User: The target is poly(3-hydroxybutyrate) depolymerase from Aeromonas, or possibly one domain of it: MFLYEPRSSGSLSTIQISRQHQLGLAGARLAAEAIAADLASNYQLDMEWSEAHLLEFKGSGVEGSLTLGESQLELEVNLGLFLLPLRSTLEQEILDYMAHRIPCPAG

The starting binder is a nanobody: QVQLVETGGGLVQAGGSLRLSCAASGNSYIIYAMGWYRQAPGKQRELVAAILSDGITKYADSVQGRFTISRDNAKNAVYLQMNSLTPEDTAVYFCNARAYRPGRLGRPLEYWGQGTQVTVSS

Predicted starting complex, target first:
Amino acid sequence: MFLYEPRSSGSLSTIQISRQHQLGLAGARLAAEAIAADLASNYQLDMEWSEAHLLEFKGSGVEGSLTLGESQLELEVNLGLFLLPLRSTLEQEILDYMAHRIPCPAG
Amino acid sequence: QVQLVETGGGLVQAGGSLRLSCAASGNSYIIYAMGWYRQAPGKQRELVAAILSDGITKYADSVQGRFTISRDNAKNAVYLQMNSLTPEDTAVYFCNARAYRPGRLGRPLEYWGQGTQVTVSS
């Protein structure tokens, strides 16, 4: 009998997004700095580069990290209890935002 | 912008009951949580009860079993039934709403009522 599990069910309080790019590490760092500035302005977040390619953030009922790679970005956002009803809304808005700021490579 | 109007506070003898009501008005926002906090003189404001838009409730340990929070989605209103009141429940009770403005990573916002006094006498 075959059981299909379409995705690993992470915590319902966690948003995980992987995004491909063609910016390289240096370009990804510049994009991440711009994204961090926007998020800090909109969400009152405390942000810190804890490693050269790892941005950590916390505030406004969320915490998480953005990890930079040569050809992909990995975003993790952990939601506090009160934001759980917004999980799918927030995930979609983050996906839309990233699509505008970091175009997906063709093919 | 969300406006919160609280009613139902007052003076009651120990063992008695009160029902607080809070109605939210405003537009362009999703209210994803509502509830009550309370603050007694000289103490920090503390969560009493909250109800999320999906119906999940949370209570402070000190009120569990005595207080019941409920919501009327059609009216954007939340109610707190407070039973078996004791003098330790005396405080100003503040309605709280957590709202979200959709679009371009809209930001969560927190709104507070002006508070209603609950006084429980011996």
């Amino acid at each position: 009998m075959f059981l299909y599990e379409p995705r690993s069910s992470g915590s319902l309080s966690t948003i995980q997004i992987s995004r491909q790019h063609q910016l390289g590490l240096a370009g990804a760092r510049l994009a991440a700095e711009a994204i961090a500035a926007d998020l800090a302005s909109n969400y009152q977040l405390d942000m810190e580069w804890s490693e050269a390619h790892l941005l950590e953030f916390k505030g406004s009922g969320v915490e998480g990290s953005l990890t930079l790679g040569e050809s992909q970005l990995e975003l993790e956002v952990n939601l506090g209890l009160f934001l759980l009803p917004l999980r799918s809304t927030l995930e979609q808005e983050i996906l839309d935002y990233m699509a505008h700021r970091i175009p997906c490579p063709a093919g | 912008q969300v406006q919160l109007v609280e009613t139902g506070g007052g003076l009651v003898q120990a063992g008695g009951s009160l029902r607080l009501s809070c109605a939210a008005s405003g537009n362009s926002y999703i209210i994803y949580a509502m509830g009550w906090y309370r603050q007694a003189p000289g103490k920090q404001r503390e969560l009493v009860a909250a109800i999320l838009s999906d119906g999940i409730t949370k209570y402070a340990d000190s009120v569990q079993g005595r207080f019941t929070i409920s919501r009327d989605n059609a009216k954007n209103a939340v109610y707190l039934q407070m039973n078996s009141l004791t003098p330790e429940d005396t405080a100003v009770y503040f309605c709280n709403a957590r709202a979200y403005r959709p679009g371009r990573l809209g930001r969560p916002l927190e709104y507070w009522g002006q508070g209603t006094q609950v006084t429980v006498s011996s």

Where do they meet?

Reply: At a mostly helical site. Binder CDR1 and CDR2 cover a hydrophobic patch around target L81, F82, L83, P85 and L86, while CDR3 reaches from there to target Y43, E93 and Y97. Numbering is sequential along each chain, without an antibody scheme. All structures and binding outcomes here are computed, not measured.

User: Call the best design at any point the parent. The first trial is L52F/L105R. Binder L52 rests on target F82 and P85, and binder L105 on target Y43, E93, I94 and Y97. Does the variant bind less or more avidly?

Reply: Far less avidly, by prediction, with no reliable pose. Arginine may suit the leucine's largely nonpolar surroundings poorly, but the bulkier phenylalanine could also be responsible.

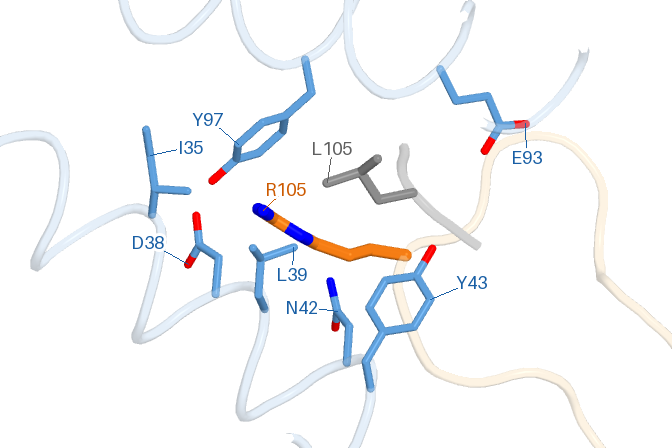
L105R overlaid on the parent's pose near target Y43, E93 and Y97, with the old side chain gray, the new one orange and target residues blue. Dashes in these pictures mark polar contacts in a single prediction; the discussion ignores those that don't recur across predictions.

User: Binder R98 lies against target F82, and the binder's G103 backbone hydrogen-bonds to target E93. Does R98Y/G103M improve affinity?

Reply: No, predicted affinity drops sharply, and the binder's placement becomes uncertain. Glycine allows backbone angles that methionine resists, so the loop may change shape, though tyrosine could contribute too.

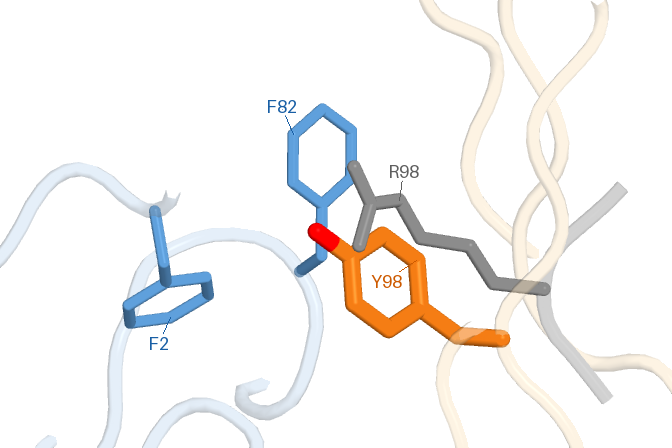
R98Y beside target F2 and F82.

User: Suppose R98Y/Y100R goes in. Besides binder R98, this replaces binder Y100, which lies along target L86, T89, L90 and E93 and hydrogen-bonds to E93. Is that an upgrade?

Reply: No, a large predicted downgrade, without a dependable pose. Arginine might pair with glutamate, but probably replaces the ring's packing poorly. R98Y, shared with the previous trial, also remains a suspect.

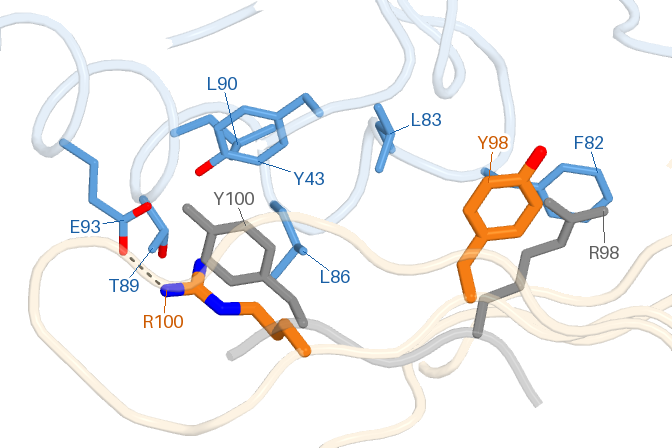
R98Y/Y100R among target F82, L86, T89, L90 and E93.

User: Binder P102 only grazes target E93, while binder L105 sits against target Y43, E93, I94 and Y97. Tighter or looser after P102Y/L105I?

Reply: Much looser in the model, with no clear docking position. Proline may brace the loop, and isoleucine's branching near the backbone may distort it. This trial cannot separate the two.

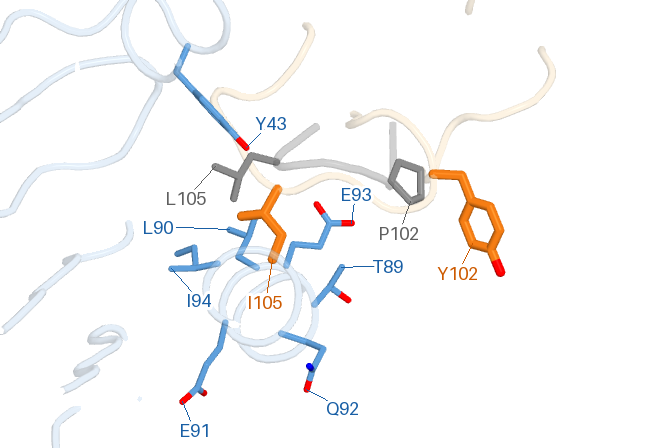
P102Y/L105I overlaid on the parent's pose near target Y43, E93 and I94.

User: Binder Y32 covers target F82, L83 and L86, and binder A33 just brushes F82. Would Y32I/A33I help or hurt?

Reply: It is predicted to hurt badly, leaving no trustworthy pose. Both new residues are hydrophobic, which suggests that this patch needs a particular shape as well as a greasy partner.

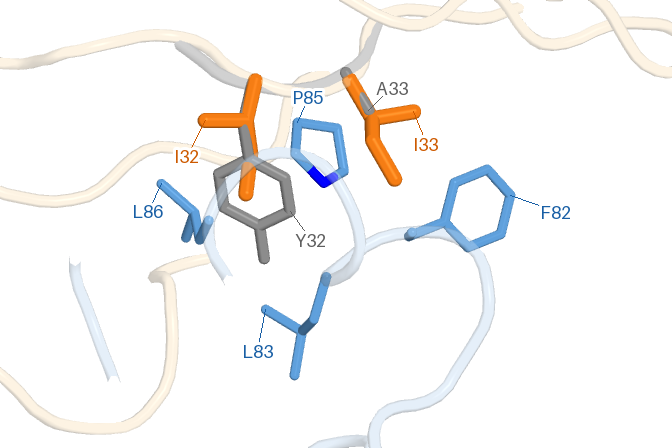
Y32I/A33I overlaid on the parent's pose near target F82, L83, P85 and L86.

User: Does Y32D/Y100E affect binding? These binder tyrosines cover the target from F82 to E93, both touching L86.

Reply: It seems to: computed binding weakens greatly, and no convincing complex forms. Acidic side chains are probably costly to bury against leucines, and target E93 may repel binder E100.

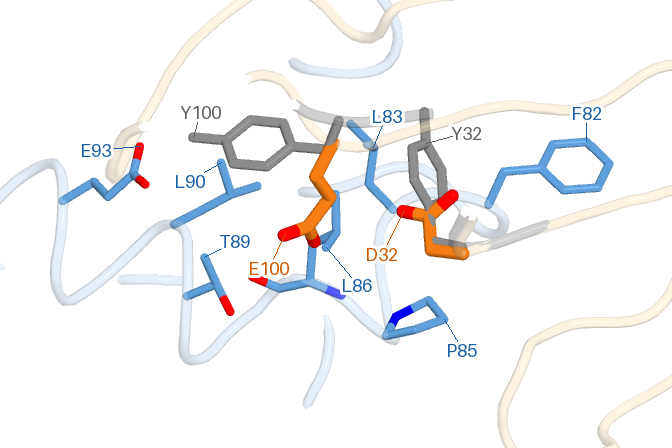
Y32D/Y100E overlaid on the parent's pose near target F82, L86, L90 and E93.

User: Binder D54 skims target P85, and binder R98 leans on target F82. Does D54N/R98K bind less or more avidly than the parent?

Reply: More avidly, by prediction, and it becomes the parent. Binder N54 settles against P85, while K98 keeps the F82 contact. Binder A33, L52 and L105 gain packing against target F82, L81 and N42, respectively. However, L105 loses target I94 and its backbone bond to target E93, and binder R107 leaves target Y43.

A neutral amide may sit more comfortably than aspartate beside this hydrophobic patch, but neither substitution is tried alone.

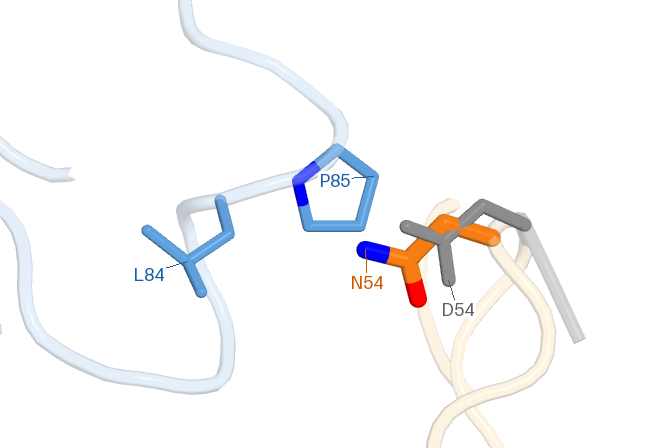
D54N beside target L84 and P85.

User: In this parent, binder Y100 still spans target L86 to E93, and the binder's G106 backbone bonds to target Y43. Does Y100D/G106Y improve affinity?

Reply: No, expected affinity falls steeply, with the pose unresolved. Aspartate removes the ring and brings like charge near E93, while tyrosine may crowd the turn. Either could explain it.

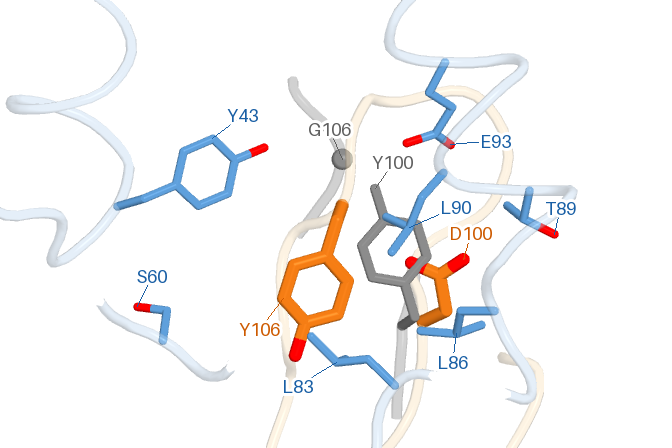
Y100D/G106Y overlaid on the parent's pose near target Y43, L86, L90 and E93.

User: Binder P102 lightly touches target E93, and binder G103 bonds to it through the backbone. Would P102D/G103T be an upgrade?

Reply: No, the prediction is a major downgrade, with no settled placement. Replacing both proline and glycine may reshape the turn, and the added acid could repel E93.

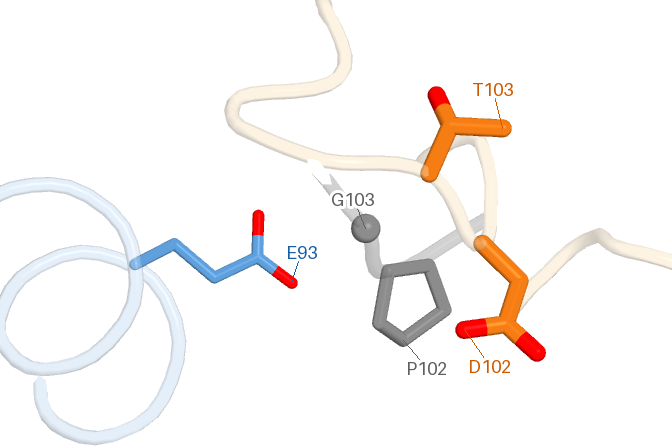
P102D/G103T beside target E93.

User: Binder T57 has no stable target contact, while binder R104 touches and hydrogen-bonds to target H100. Tighter or looser after T57I/R104G?

Reply: Tighter in the model, so both substitutions carry forward. Binder I57 still lacks a stable contact, and G104 only grazes target Y43 and E93. Binder L105 regains target I94 and its backbone bond to E93, while leaving target N42.

Glycine may let the loop seat better, outweighing the lost arginine contacts. Any contribution from I57 is unexplained by the contacts.

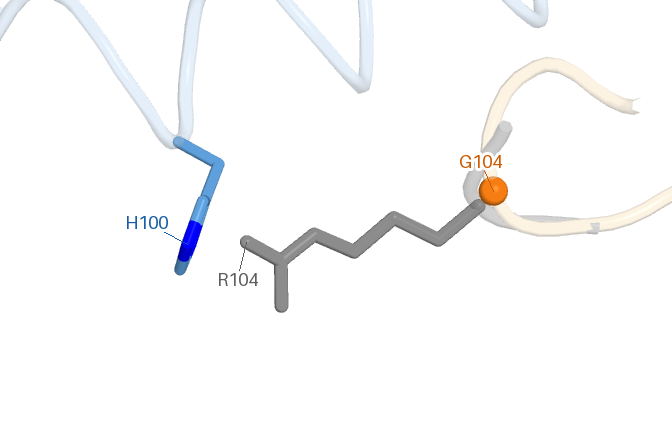
R104G beside target H100.

User: Binder I30 meets target L86. Binder L105 packs against target E93, I94 and Y97, with backbone bonds to target Y43 and E93. Would I30R/L105G help or hurt?

Reply: It hurts predicted binding severely. Binder R30 finds no stable partner, and G105 scarcely reaches Y43 and E93. Binder Y32 loses target L83 and binder Y100 loses target L90, although framework L47 gains target F82. Removing these hydrophobic side chains probably loosens the surrounding interface too.

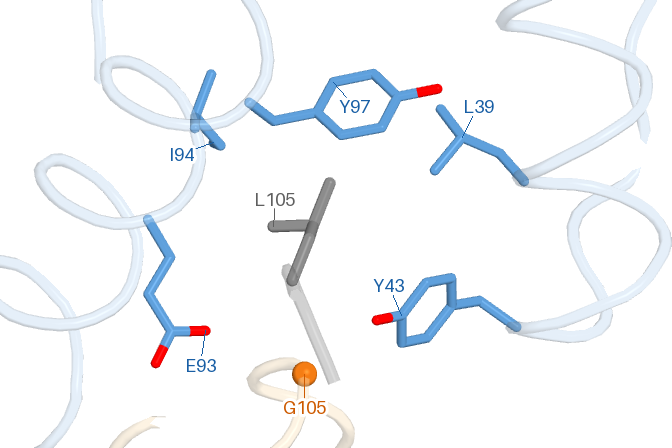
L105G near target L39, Y43, E93, I94 and Y97.

User: Binder Y32 now contacts target F82, L83, P85 and L86, while binder G106 only brushes target Y43 and E93. Does Y32I/G106A affect binding?

Reply: Apparently so: modelled binding is much weaker, with no reliable pose. This second loss involving Y32I suggests the ring matters, although even alanine could strain a glycine turn.

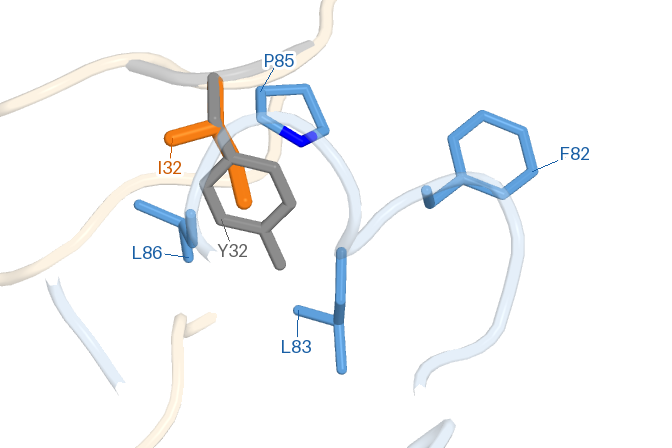
Y32I overlaid on the parent's pose near target F82, L83, P85 and L86.

User: Binder L105 engages target Y43, E93, I94 and Y97, whereas binder L109 has no lasting contact. Does L105P/L109Y bind less or more avidly?

Reply: Far less avidly, the model predicts, and the docking is uncertain. Proline has no backbone NH to donate to E93 and restricts the loop, a plausible cause, though L109Y cannot be excluded.

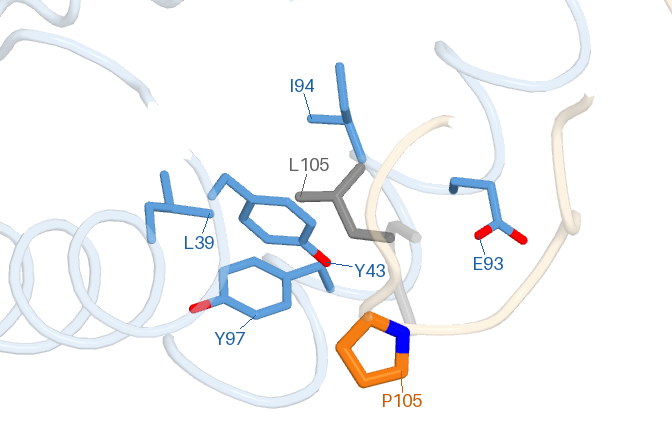
L105P overlaid on the parent's pose near target Y43, E93, I94 and Y97.

User: Y32W/G103S replaces the binder tyrosine on the target's F82 patch and the glycine bonded to target E93. Does affinity improve?

Reply: No, computed affinity drops a long way, without a credible pose. Tryptophan may be too large, or serine may disfavor the turn's backbone shape.

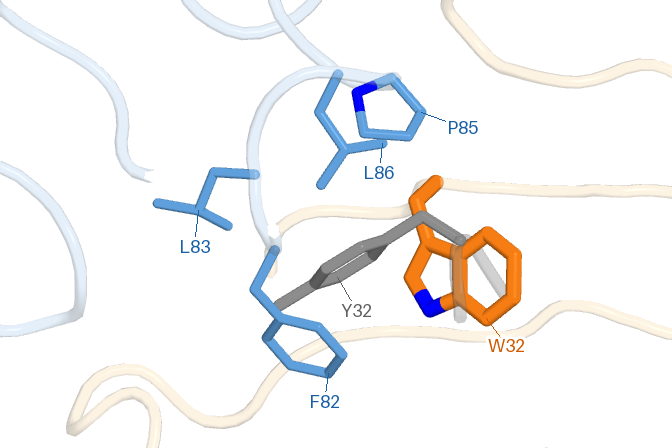
Y32W beside target F82, L83, P85 and L86.

User: Suppose Y100G/L105M goes in, replacing the binder ring along target L86 to E93 and the leucine against target I94 and Y97. An upgrade?

Reply: No, a steep predicted downgrade, with no well-defined complex. Losing the whole tyrosine side chain seems the likelier cause, but methionine's effect is not isolated.

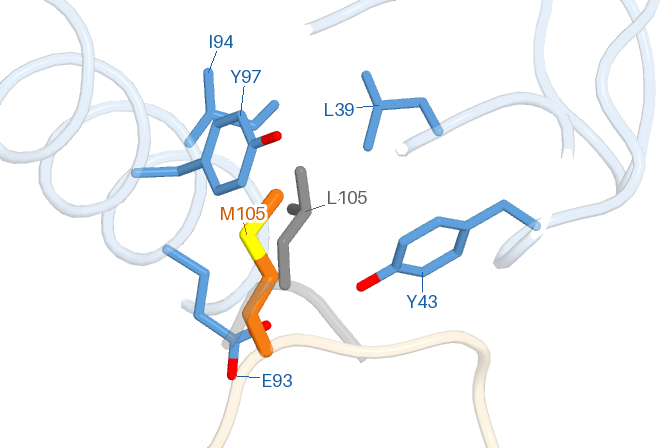
L105M near target L39, Y43, E93, I94 and Y97.

User: Binder I30 rests on target L86, and binder P108 on target L83. Tighter or looser after I30M/P108F?

Reply: Tighter, by prediction, making this the parent. Binder M30 contacts target T89 instead, and binder F108 keeps L83 while adding target Y43. Binder L105 regains target N42 but loses target I94 and its backbone bonds to Y43 and E93.

A ring bridging Y43 and L83 may outweigh those losses, though methionine could share the credit.

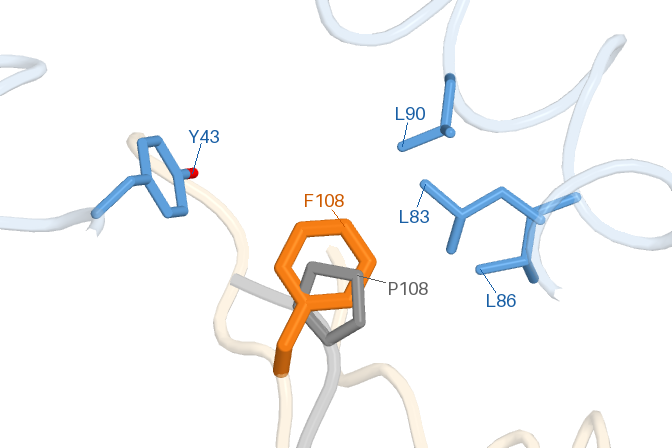
P108F among target Y43, L83, L86 and L90.

User: Which design is best overall?

Reply: The one carrying I30M/D54N/T57I/R98K/R104G/P108F, with a confidently modelled interface and far better predicted binding than the start: QVQLVETGGGLVQAGGSLRLSCAASGNSYMIYAMGWYRQAPGKQRELVAAILSNGIIKYADSVQGRFTISRDNAKNAVYLQMNSLTPEDTAVYFCNAKAYRPGGLGRFLEYWGQGTQVTVSS

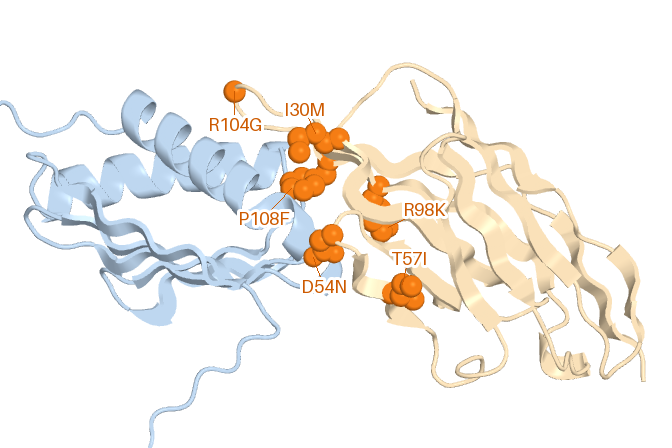
The final complex, with the target pale blue, the binder pale orange and side chains that differ from the start as orange spheres.

User: What does this target want from a binder?

Reply: The predictions favor closely fitting, largely nonpolar cover over target L81 to L86. Binder Y32, A33, L47, A50, L52 and K98 surround target F82, binder I56 and K58 meet target L81, and neutral N54 meets target P85.

Further along, they favor binder Y100, whose ring covers the helix while it bonds to target E93, with M30 nearby on target T89. Binder L105 supplies aliphatic packing against target N42, Y43 and Y97, and aromatic F108 bridges target Y43 and L83. Glycine appears to suit binder positions 103, 104 and 106, with G103 and G106 offering backbone bonds to target E93 and Y43.

Because every substitution comes paired, these preferences are inferences. The predictions argue against replacing binder Y32, Y100 or L105, putting new charges against the hydrophobic surface, or disturbing the turn at P102, G103 and G106.